The surface this nanobody covers on pyroglutamyl-peptidase I from leafhoppers (Cicadellidae) is mostly helical, with a short loop running off the end of one helix. It mixes polar and charged side chains with a few nonpolar ones. Nothing here has been measured: every structure and every effect on binding is a prediction.

The target sequence is: MAALSETQPDEELNNLVCEARNTVIVTGFGPFQNHNINASWEAVRLLPSTGIESDLNICLVTEQIPVSYNDVGTKIPKLWNSYKPLLVVHVGVSHLARKITLEQAAQKSGYDRQDIYGQTPACNECCVGSTPLIRSGLDINQLSNTINSTSETVQTCLSDDAGRYLCEYIYYTSLSIDKTRSIFVHVPPLDQPYSAQQLAEGLAAIVRCLVQQLRDPQLDKVAIS

The starting nanobody is: QVQLVESGGGLVQAGGSLRLSCAASGRTQNLIVMGWFRQAPGKEREIVGAINLIFIKTYYADSVRGRVTISRDYAQNTVYLQMNSLKPEDTAVYYCAAYGEGKNKLSTNQEDYAYWGQGTQVTVSS

Co-folded model of the target and the binder:
Amino acid sequence: MAALSETQPDEELNNLVCEARNTVIVTGFGPFQNHNINASWEAVRLLPSTGIESDLNICLVTEQIPVSYNDVGTKIPKLWNSYKPLLVVHVGVSHLARKITLEQAAQKSGYDRQDIYGQTPACNECCVGSTPLIRSGLDINQLSNTINSTSETVQTCLSDDAGRYLCEYIYYTSLSIDKTRSIFVHVPPLDQPYSAQQLAEGLAAIVRCLVQQLRDPQLDKVAIS
Amino acid sequence: QVQLVESGGGLVQAGGSLRLSCAASGRTQNLIVMGWFRQAPGKEREIVGAINLIFIKTYYADSVRGRVTISRDYAQNTVYLQMNSLKPEDTAVYYCAAYGEGKNKLSTNQEDYAYWGQGTQVTVSS
């Protein structure tokens, strides 16, 4: 019914009236080059089946994004504007990763690799934002520690370099809109070492932790140096 | 520093149901496990069940398996214990407990639990 957007318009209005923000958007990437199946989308596609919508009382929106600068540049701002989300999680595959990799920052410039349509962005940089480097305002270090201490299957690590391609481009786009509600997650290829289901369970755990951070008003009240 | 407050206890007839609540406040973002324990008069405190808050795995003691369910409401930082088909031997003070960091993913050992509520009385009449 409303697979690509919010459900019914009445449901979105009800969500805005009942809670300030309760939508979580999770994106994965579509196929590119030698990857007919993208691990990021396979994991995101399974995310609804993990039960986090009812568990967290959130509206989960999942979206597959083409590996295209133009599609990112048009679709991502529209998602933010339409849903006013509590949290945005972008997921991409990294063939070098062997753990779930939590990206801490994104750069504005350096996008000189062609996307699936042969394009690069104007001046090789993201067209939004003015800051050369934006760091997420989420407590990603705490997130990594929590996952690693409780997980029987997946492990996480931190990264400051998302690779200067569509993964970093989409991340910078969301960070420039709201760095306090944006994170990028790199996943390994399927079965190297995690199955799609294990990755989905890891993503669900990440969403649970971050929603809890965002709904804990005591962290906002503490002036932490 | 985490505070746990139980509610929902009371008197119920055998075969009946009760739902206990445990509301958590304070630095709850570090919590990994929440559990329910009970202590009947003259007996040692024993686990009833526990839930891993991150990966949503549950444990239930054999004495209550099939009759209880643990669920949670992340928006209100609340964990519930739904108890059905209650028996007189379920009469006890029920405690909510929790812990964070570094421990077993889902411990049944009360010594692993750092935070404790004050308890709520459940009395099952025959």
């Amino acid at each position: 019914m409303a697979a690509l957007s919010e459900t019914q318009p009445d449901e979105e209005l009800n969500n805005l009236v009942c809670e300030a923000r309760n939508t979580v958007i999770v994106t994965g990437f579509g196929p590119f080059q030698n990857h007919n199946i993208n691990a990021s989308w396979e994991a995101v596609r399974l995310l609804p089946s993990t039960g986090i919508e009812s568990d967290l009382n959130i509206c989960l929106v999942t979206e597959q994004i083409p590996v295209s600068y133009n599609d990112v540049g048009t679709k991502i701002p529209k998602l933010w504007n339409s849903y006013k989300p509590l949290l945005v999680v972008h997921v991409g595959v990294s063939h070098l990763a062997r753990k779930i990799t939590l990206e801490q920052a994104a750069q504005k410039s350096g996008y000189d690799r062609q996307d699936i349509y042969g394009q690069t962005p104007a001046c090789n940089e993201c067209c939004v934002g003015s800051t050369p480097l934006i760091r997420s305002g989420l407590d990603i270090n705490q997130l990594s520690n929590t996952i690693n201490s409780t997980s029987e299957t997946v492990q996480t690590c931190l990264s400051d370099d998302a690779g200067r391609y569509l993964c970093e481009y989409i991340y910078y786009t969301s960070l420039s809109i709201d760095k306090t509600r944006s994170i990028f997650v790199h996943v390994p290829p399927l079965d190297q070492p995690y199955s799609a289901q294990q990755l989905a369970e890891g993503l669900a755990a990440i969403v649970r932790c971050l929603v809890q951070q965002l709904r804990d008003p005591q962290l906002d009240k503490v002036a932490i140096s | 520093q985490v505070q746990l407050v139980e509610s929902g206890g009371g008197l119920v007839q055998a075969g009946g149901s009760l739902r206990l609540s445990c509301a958590a406040s304070g630095r709850t973002q570090n919590l990994i496990v929440m559990g329910w324990f009970r202590q009947a008069p003259g007996k040692e405190r024993e686990i009833v069940g526990a839930i891993n808050l991150i990966f949503i795995k549950t444990y239930y003691a054999d004495s209550v398996r099939g009759r209880v369910t643990i669920s949670r409401d992340y928006a209100q930082n609340t964990v519930y214990l739904q108890m059905n088909s209650l028996k007189p031997e379920d009469t006890a003070v029920y405690y909510c407990a929790a812990y964070g960091e570094g421990k077993n993913k889902l411990s049944t050992n009360q010594e692993d639990y750092a935070y404790w509520g004050q308890g709520t009385q459940v009395t099952v009449s025959s």

Numbering runs sequentially along each chain, not by an antibody scheme. Each design mutates the parent sequence, meaning the best so far, and is compared with it. Mutations are always in the binder.

Would E101A be considered an affinity-maturing change? Yes, it is predicted to mature affinity, and it joins the parent sequence. Neither glutamate nor alanine holds a steady contact from this CDR3 position, so any benefit is probably indirect. Elsewhere, the binder's Tyr74 settles against the target's Gln212, and its Lys105 gains a hydrogen bond to the backbone of the target's Ser151.

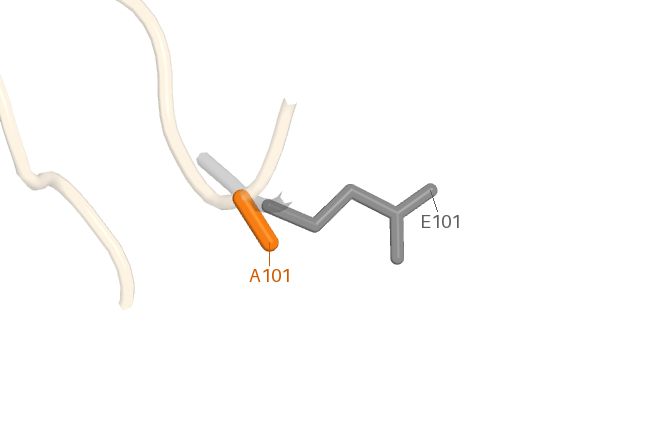
E101A, with no target residue near enough to draw; close-ups show old side chains in gray, new ones in orange and target residues in blue. Dashes in these pictures mark polar contacts in a single prediction; the discussion ignores those that don't recur across predictions.

Were the binder to carry F55Y+K105Y, how would it fare? Likely far worse than the parent sequence, which stays. Phe55 in CDR2 nestles among the target's Ile147, Thr150, Ser151, Val154 and Ala205, while Lys105 lies against the target's Thr150 and Ser151. The mutant cannot be placed reliably. Burying a tyrosine hydroxyl in that largely nonpolar patch may be costly, but replacing the lysine could also be responsible.

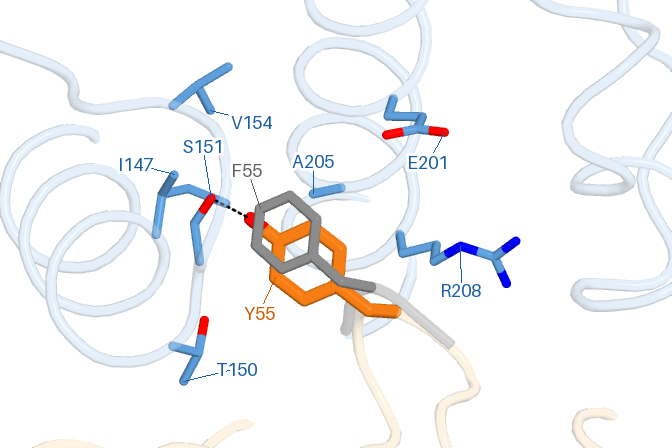
F55Y amid the target's Ile147, Thr150, Ser151, Val154 and Ala205.

How is binding affected by R27I+Q29H? In the prediction it isn't, really, and neither CDR1 mutation is kept. Position 27 has no steady contact either way. Gln29 only grazes the target, whereas His29 rests against the target's Gln212 and Asp216 and hydrogen-bonds to the latter. These added contacts bring the pair no net gain.

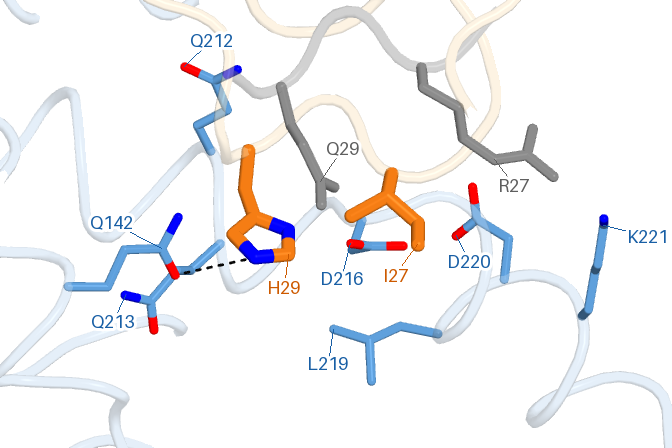
R27I+Q29H, with target residues including Gln212, Asp216 and Leu219.

Is T28V+I54A an upgrade or a downgrade for binding? A large predicted downgrade, so it is dropped. Thr28 in CDR1 has no steady contact, but Ile54 in CDR2 covers the target's Thr146, Thr150, Ala205 and Cys209, and its backbone hydrogen-bonds to the target's Arg208. No dependable binding position emerges for the mutant. Alanine is plausibly too small to fill that space, although the two mutations cannot be separated.

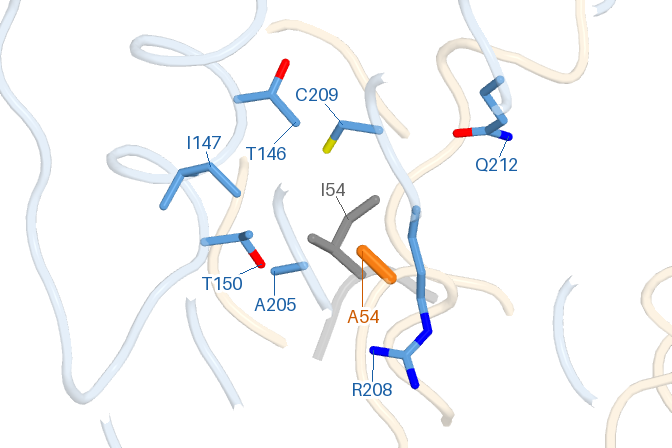
I54A laid onto the earlier pose, near the target's Thr146, Thr150, Ala205 and Cys209.

Does Q29S+I54V bring about stronger binding than the parent sequence? Yes, stronger binding is predicted, and both mutations are carried forward. Where Gln29 merely brushes the surface, Ser29 sits against the target's Gln212 and Asp216, hydrogen-bonding to Asp216 through both side chain and backbone. Val54 gives up the target's Thr146 but keeps the other contacts of isoleucine, suggesting that a branched nonpolar group still suffices. The binder's Lys57 also gains a salt bridge to the target's Glu152. Either mutation could account for the gain.

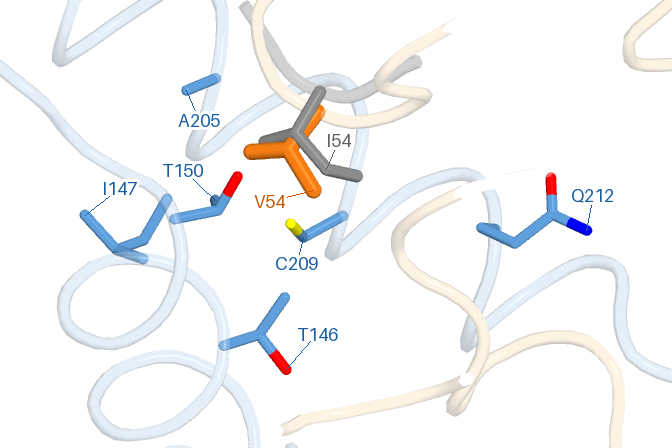
I54V beside the target's Thr146, Thr150, Ala205 and Cys209.

What does N30I+N104G do to affinity? It raises predicted affinity, and both mutations enter the parent sequence. In CDR1, Ile30 forfeits the hydrogen bond from Asn30 to the target's Gln142. In CDR3, Gly104 lightly touches the target's Ser149 and Thr150, where asparagine has no steady contact. The binder's Ile32 also reaches the target's Thr146, and its Lys105 reaches Glu152. Glycine may let the loop lie closer, though its share of the gain is not isolated.

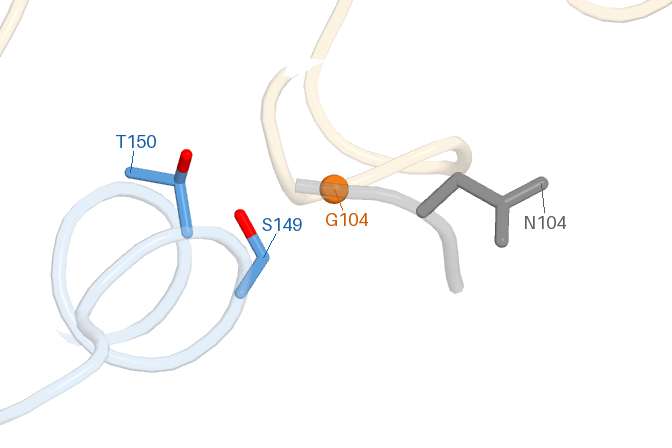
N104G near the target's Ser149 and Thr150.

Would L53V+G104L mature affinity? No, it is expected to erode affinity and is discarded. Position 53 in CDR2 skims the target's Arg208 with either side chain. Leu104 loses the light contact that glycine makes with the target's Ser149 and Thr150, and the salt bridge from the binder's Lys57 disappears. A side chain at 104 may hold the loop away, but Val53 could contribute too.

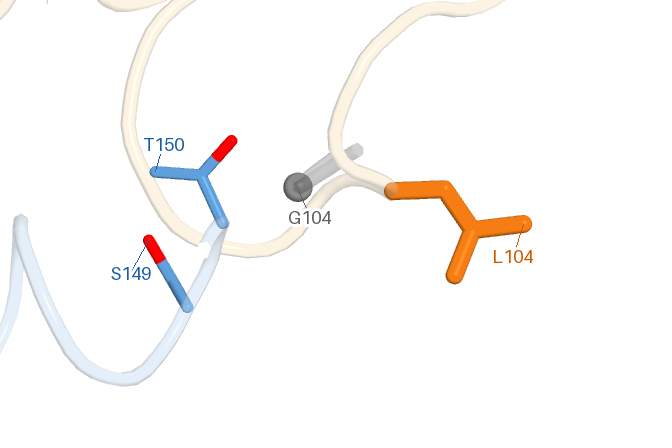
G104L near the target's Ser149 and Thr150.

How would a binder carrying I56R fare? Likely on par with the parent sequence, so Ile56 stays. This CDR2 isoleucine leans on the target's Arg208. Arginine instead forms a salt bridge with the target's Asp55, while bringing its positive charge close to Arg208. The attraction may be offset by that repulsion and the lost packing.

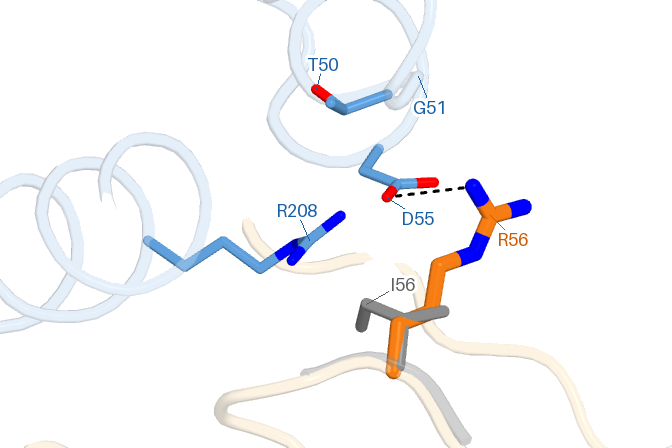
I56R with target residues including Asp55 and Arg208.

How does F55N+K105L affect binding? Very negatively, in the prediction, and the pair is set aside. The parent sequence has Phe55 in its largely nonpolar patch and Lys105 against the target's Thr150 and Glu152, while the mutant's placement is too uncertain to read contacts from. Small, polar asparagine seems a poor substitute for an aromatic ring, and leucine removes a positive charge beside a glutamate. As with F55Y+K105Y, either position could be the cause.

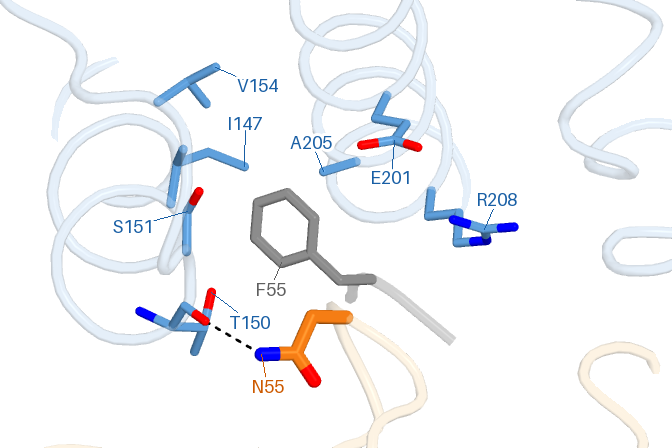
F55N amid the target's Ile147, Thr150, Ser151, Val154 and Ala205.

For binding, is G26A+I32V an upgrade or a downgrade? A predicted upgrade, and both CDR1 mutations are retained. Gly26 grazes the target's Asp216 and Gln218, and alanine only Asp216. Val32 keeps the contact of isoleucine with the target's Thr150 but lets go of Thr146. The contacts do not explain this improvement.

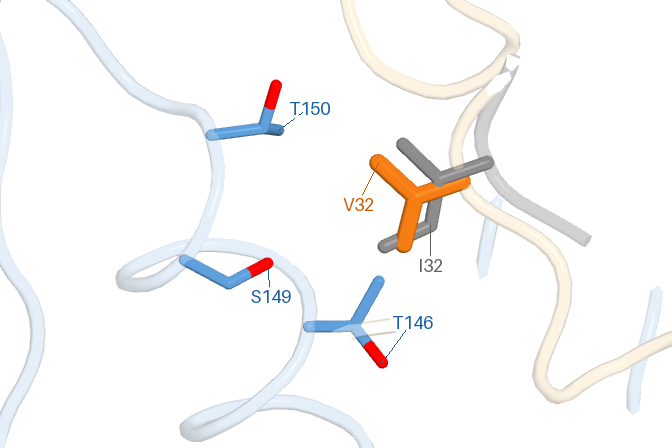
I32V beside the target's Thr146, Ser149 and Thr150.

Does A101G+G104N give stronger binding? No, predicted binding weakens, and the parent sequence stands. Ala101 brushes the target's Asn145 and Ser149, while glycine reaches only Ser149. Restoring Asn104 removes the light touch on the target's Ser149 and Thr150. This fits a preference for glycine at 104, although extra flexibility at 101 might also cost something.

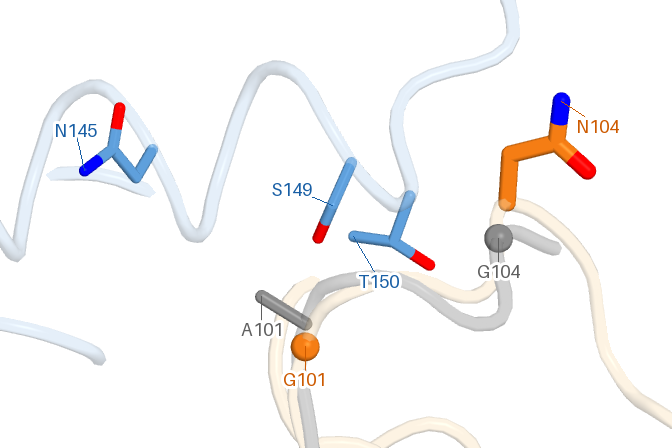
A101G+G104N near the target's Asn145, Ser149 and Thr150.

What does G102R do to the binder's affinity? It raises the computed affinity and is adopted. Gly102 just reaches the target's Ser149, and the arginine has no steady contact at all. Its CDR3 neighbors change, however: the backbone of Gly104 now hydrogen-bonds to the target's Thr150, and Lys105 leaves the target's Glu152 while forming a backbone-to-backbone hydrogen bond with Ser149. Replacing a flexible glycine may favor a loop shape that presents these backbone groups.

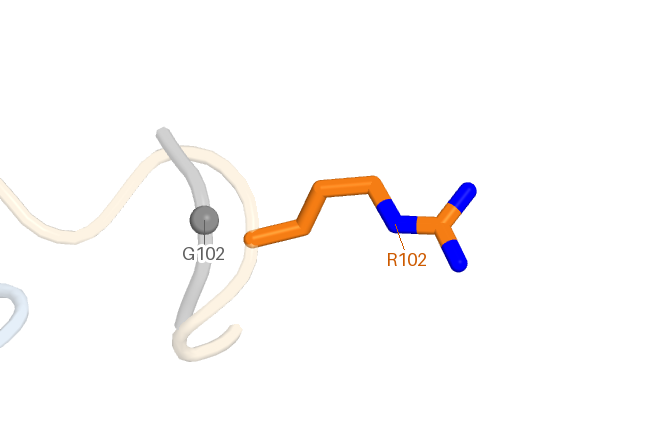
G102R, with no target residue near enough to draw.

Would L53I count as affinity-maturing? No, it erodes predicted affinity, so Leu53 remains. Both isomers make only glancing contact with the target's Arg208. Yet both CDR3 backbone hydrogen bonds vanish and the binder's Phe55 slips off the target's Val154, despite a new bond from its Ser29 backbone to the target's Gln142. Branching next to the backbone, which isoleucine shares with the valine tried earlier, may disturb how CDR2 sits.

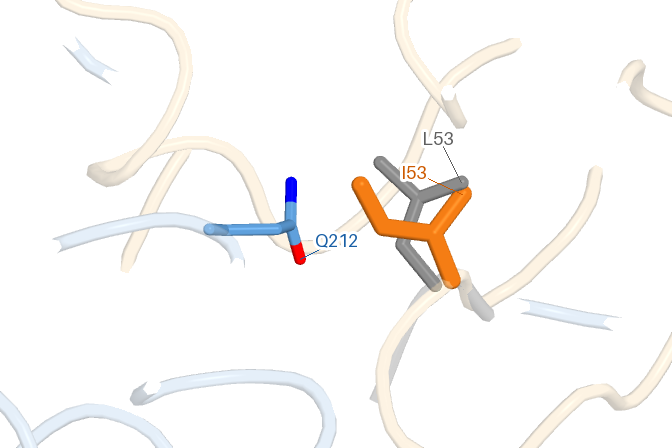
L53I with the target's Gln212.

Were the binder to carry K105P+N109R, how would it compare? Likely worse than the parent sequence, and neither CDR3 mutation is kept. Position 109 has no steady contact before or after. Pro105 rests on the target's Thr150 and Glu152 but loses the backbone bond to Ser149, and the binder's Asn52, Val54 and Gly104 all lose their hold on Thr150. Proline lacks a backbone NH and restricts loop geometry, which makes it the likelier cause.

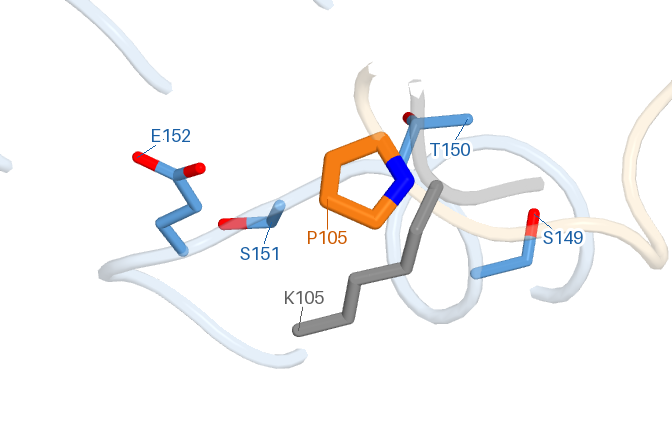
K105P beside the target's Ser149, Thr150, Ser151 and Glu152.

How is binding affected by K57N+G104D? Negatively, by a large predicted margin, so the parent sequence is unchanged. In CDR2, neutral Asn57 loses the salt bridge to the target's Glu152. Asp104 only skims the target's Ser149, and the backbone bonds from positions 104 and 105 are both gone. Trading a positive charge for a negative one probably suits this region poorly, and losing glycine may add to the cost.

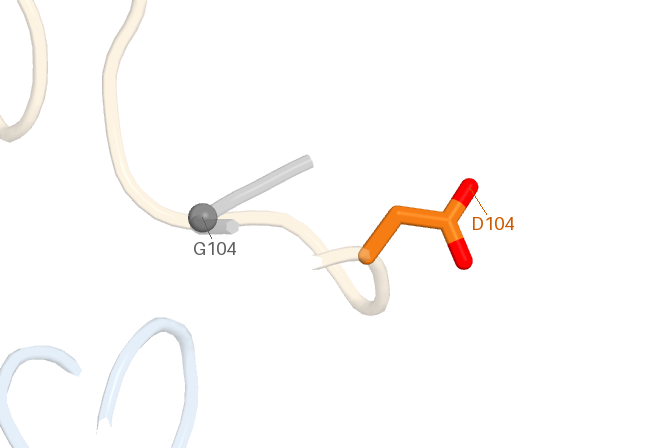
G104D, with the old binder laid onto the new pose and no target residue near enough to draw.

Is S29G an upgrade or a downgrade? A predicted downgrade, and serine stays. Ser29 lies against the target's Gln212 and Gln213 and hydrogen-bonds to Asp216, whereas glycine holds no steady contact. The binder's Thr28 also loses its backbone bond to Asp216, and its framework Asn77 loses a bond to Gln212, though its Tyr74 gains contact there. The serine appears to anchor this stretch of CDR1.

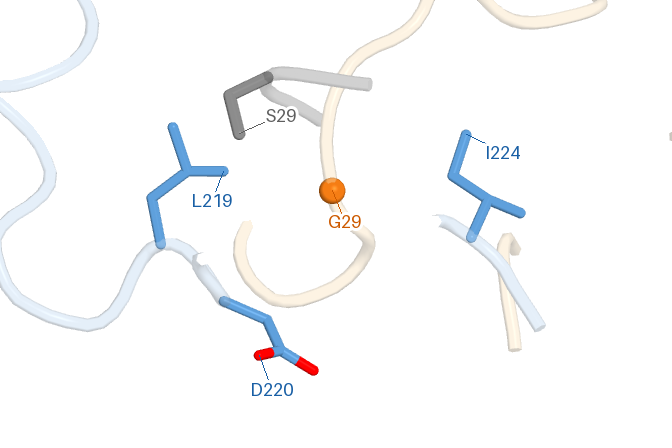
S29G, with the old binder laid onto the new pose, near the target's Leu219, Asp220 and Ile224.

The best design overall carries G26A+Q29S+N30I+I32V+I54V+E101A+G102R+N104G. It is predicted to bind far better than the starting nanobody, with a confidently modelled interface.

Its sequence is: QVQLVESGGGLVQAGGSLRLSCAASARTSILVVMGWFRQAPGKEREIVGAINLVFIKTYYADSVRGRVTISRDYAQNTVYLQMNSLKPEDTAVYYCAAYGARKGKLSTNQEDYAYWGQGTQVTVSS

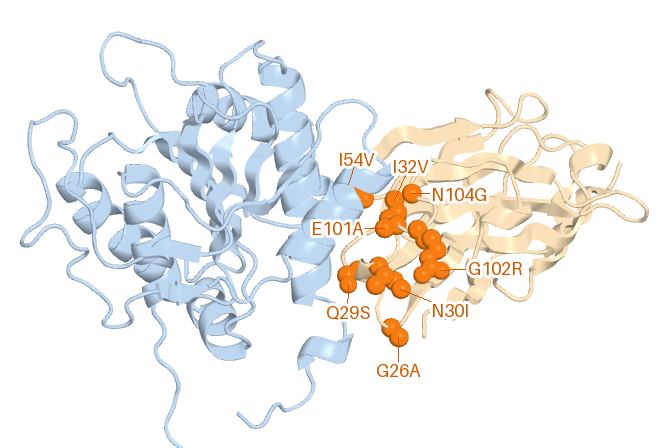
The final complex, with the target in pale blue, the binder in pale orange and side chains that differ from the start as orange spheres.

Against this target, the predictions favor a nonpolar CDR2 core: a branched side chain such as Val54 over the target's Thr150, Ala205 and Cys209, and Phe55 reaching the target's Ile147 and Val154, with leucine retained at binder position 53. Around that core they favor a small polar Ser29 for the target's Asp216 and a positive Lys57 for its Glu152. In CDR3, they favor Ala101, Arg102, Gly104 and Lys105, a combination that lets the loop backbone hydrogen-bond to the target's Ser149 and Thr150.

They disfavor glycine at binder position 29 and isoleucine at 53. On the weaker evidence of paired mutations, they also disfavor alanine at 54, polar groups at 55, losing the charge at 57, any side chain tried at 104, and replacing Lys105. An added salt bridge or hydrogen bond does not by itself assure better predicted binding.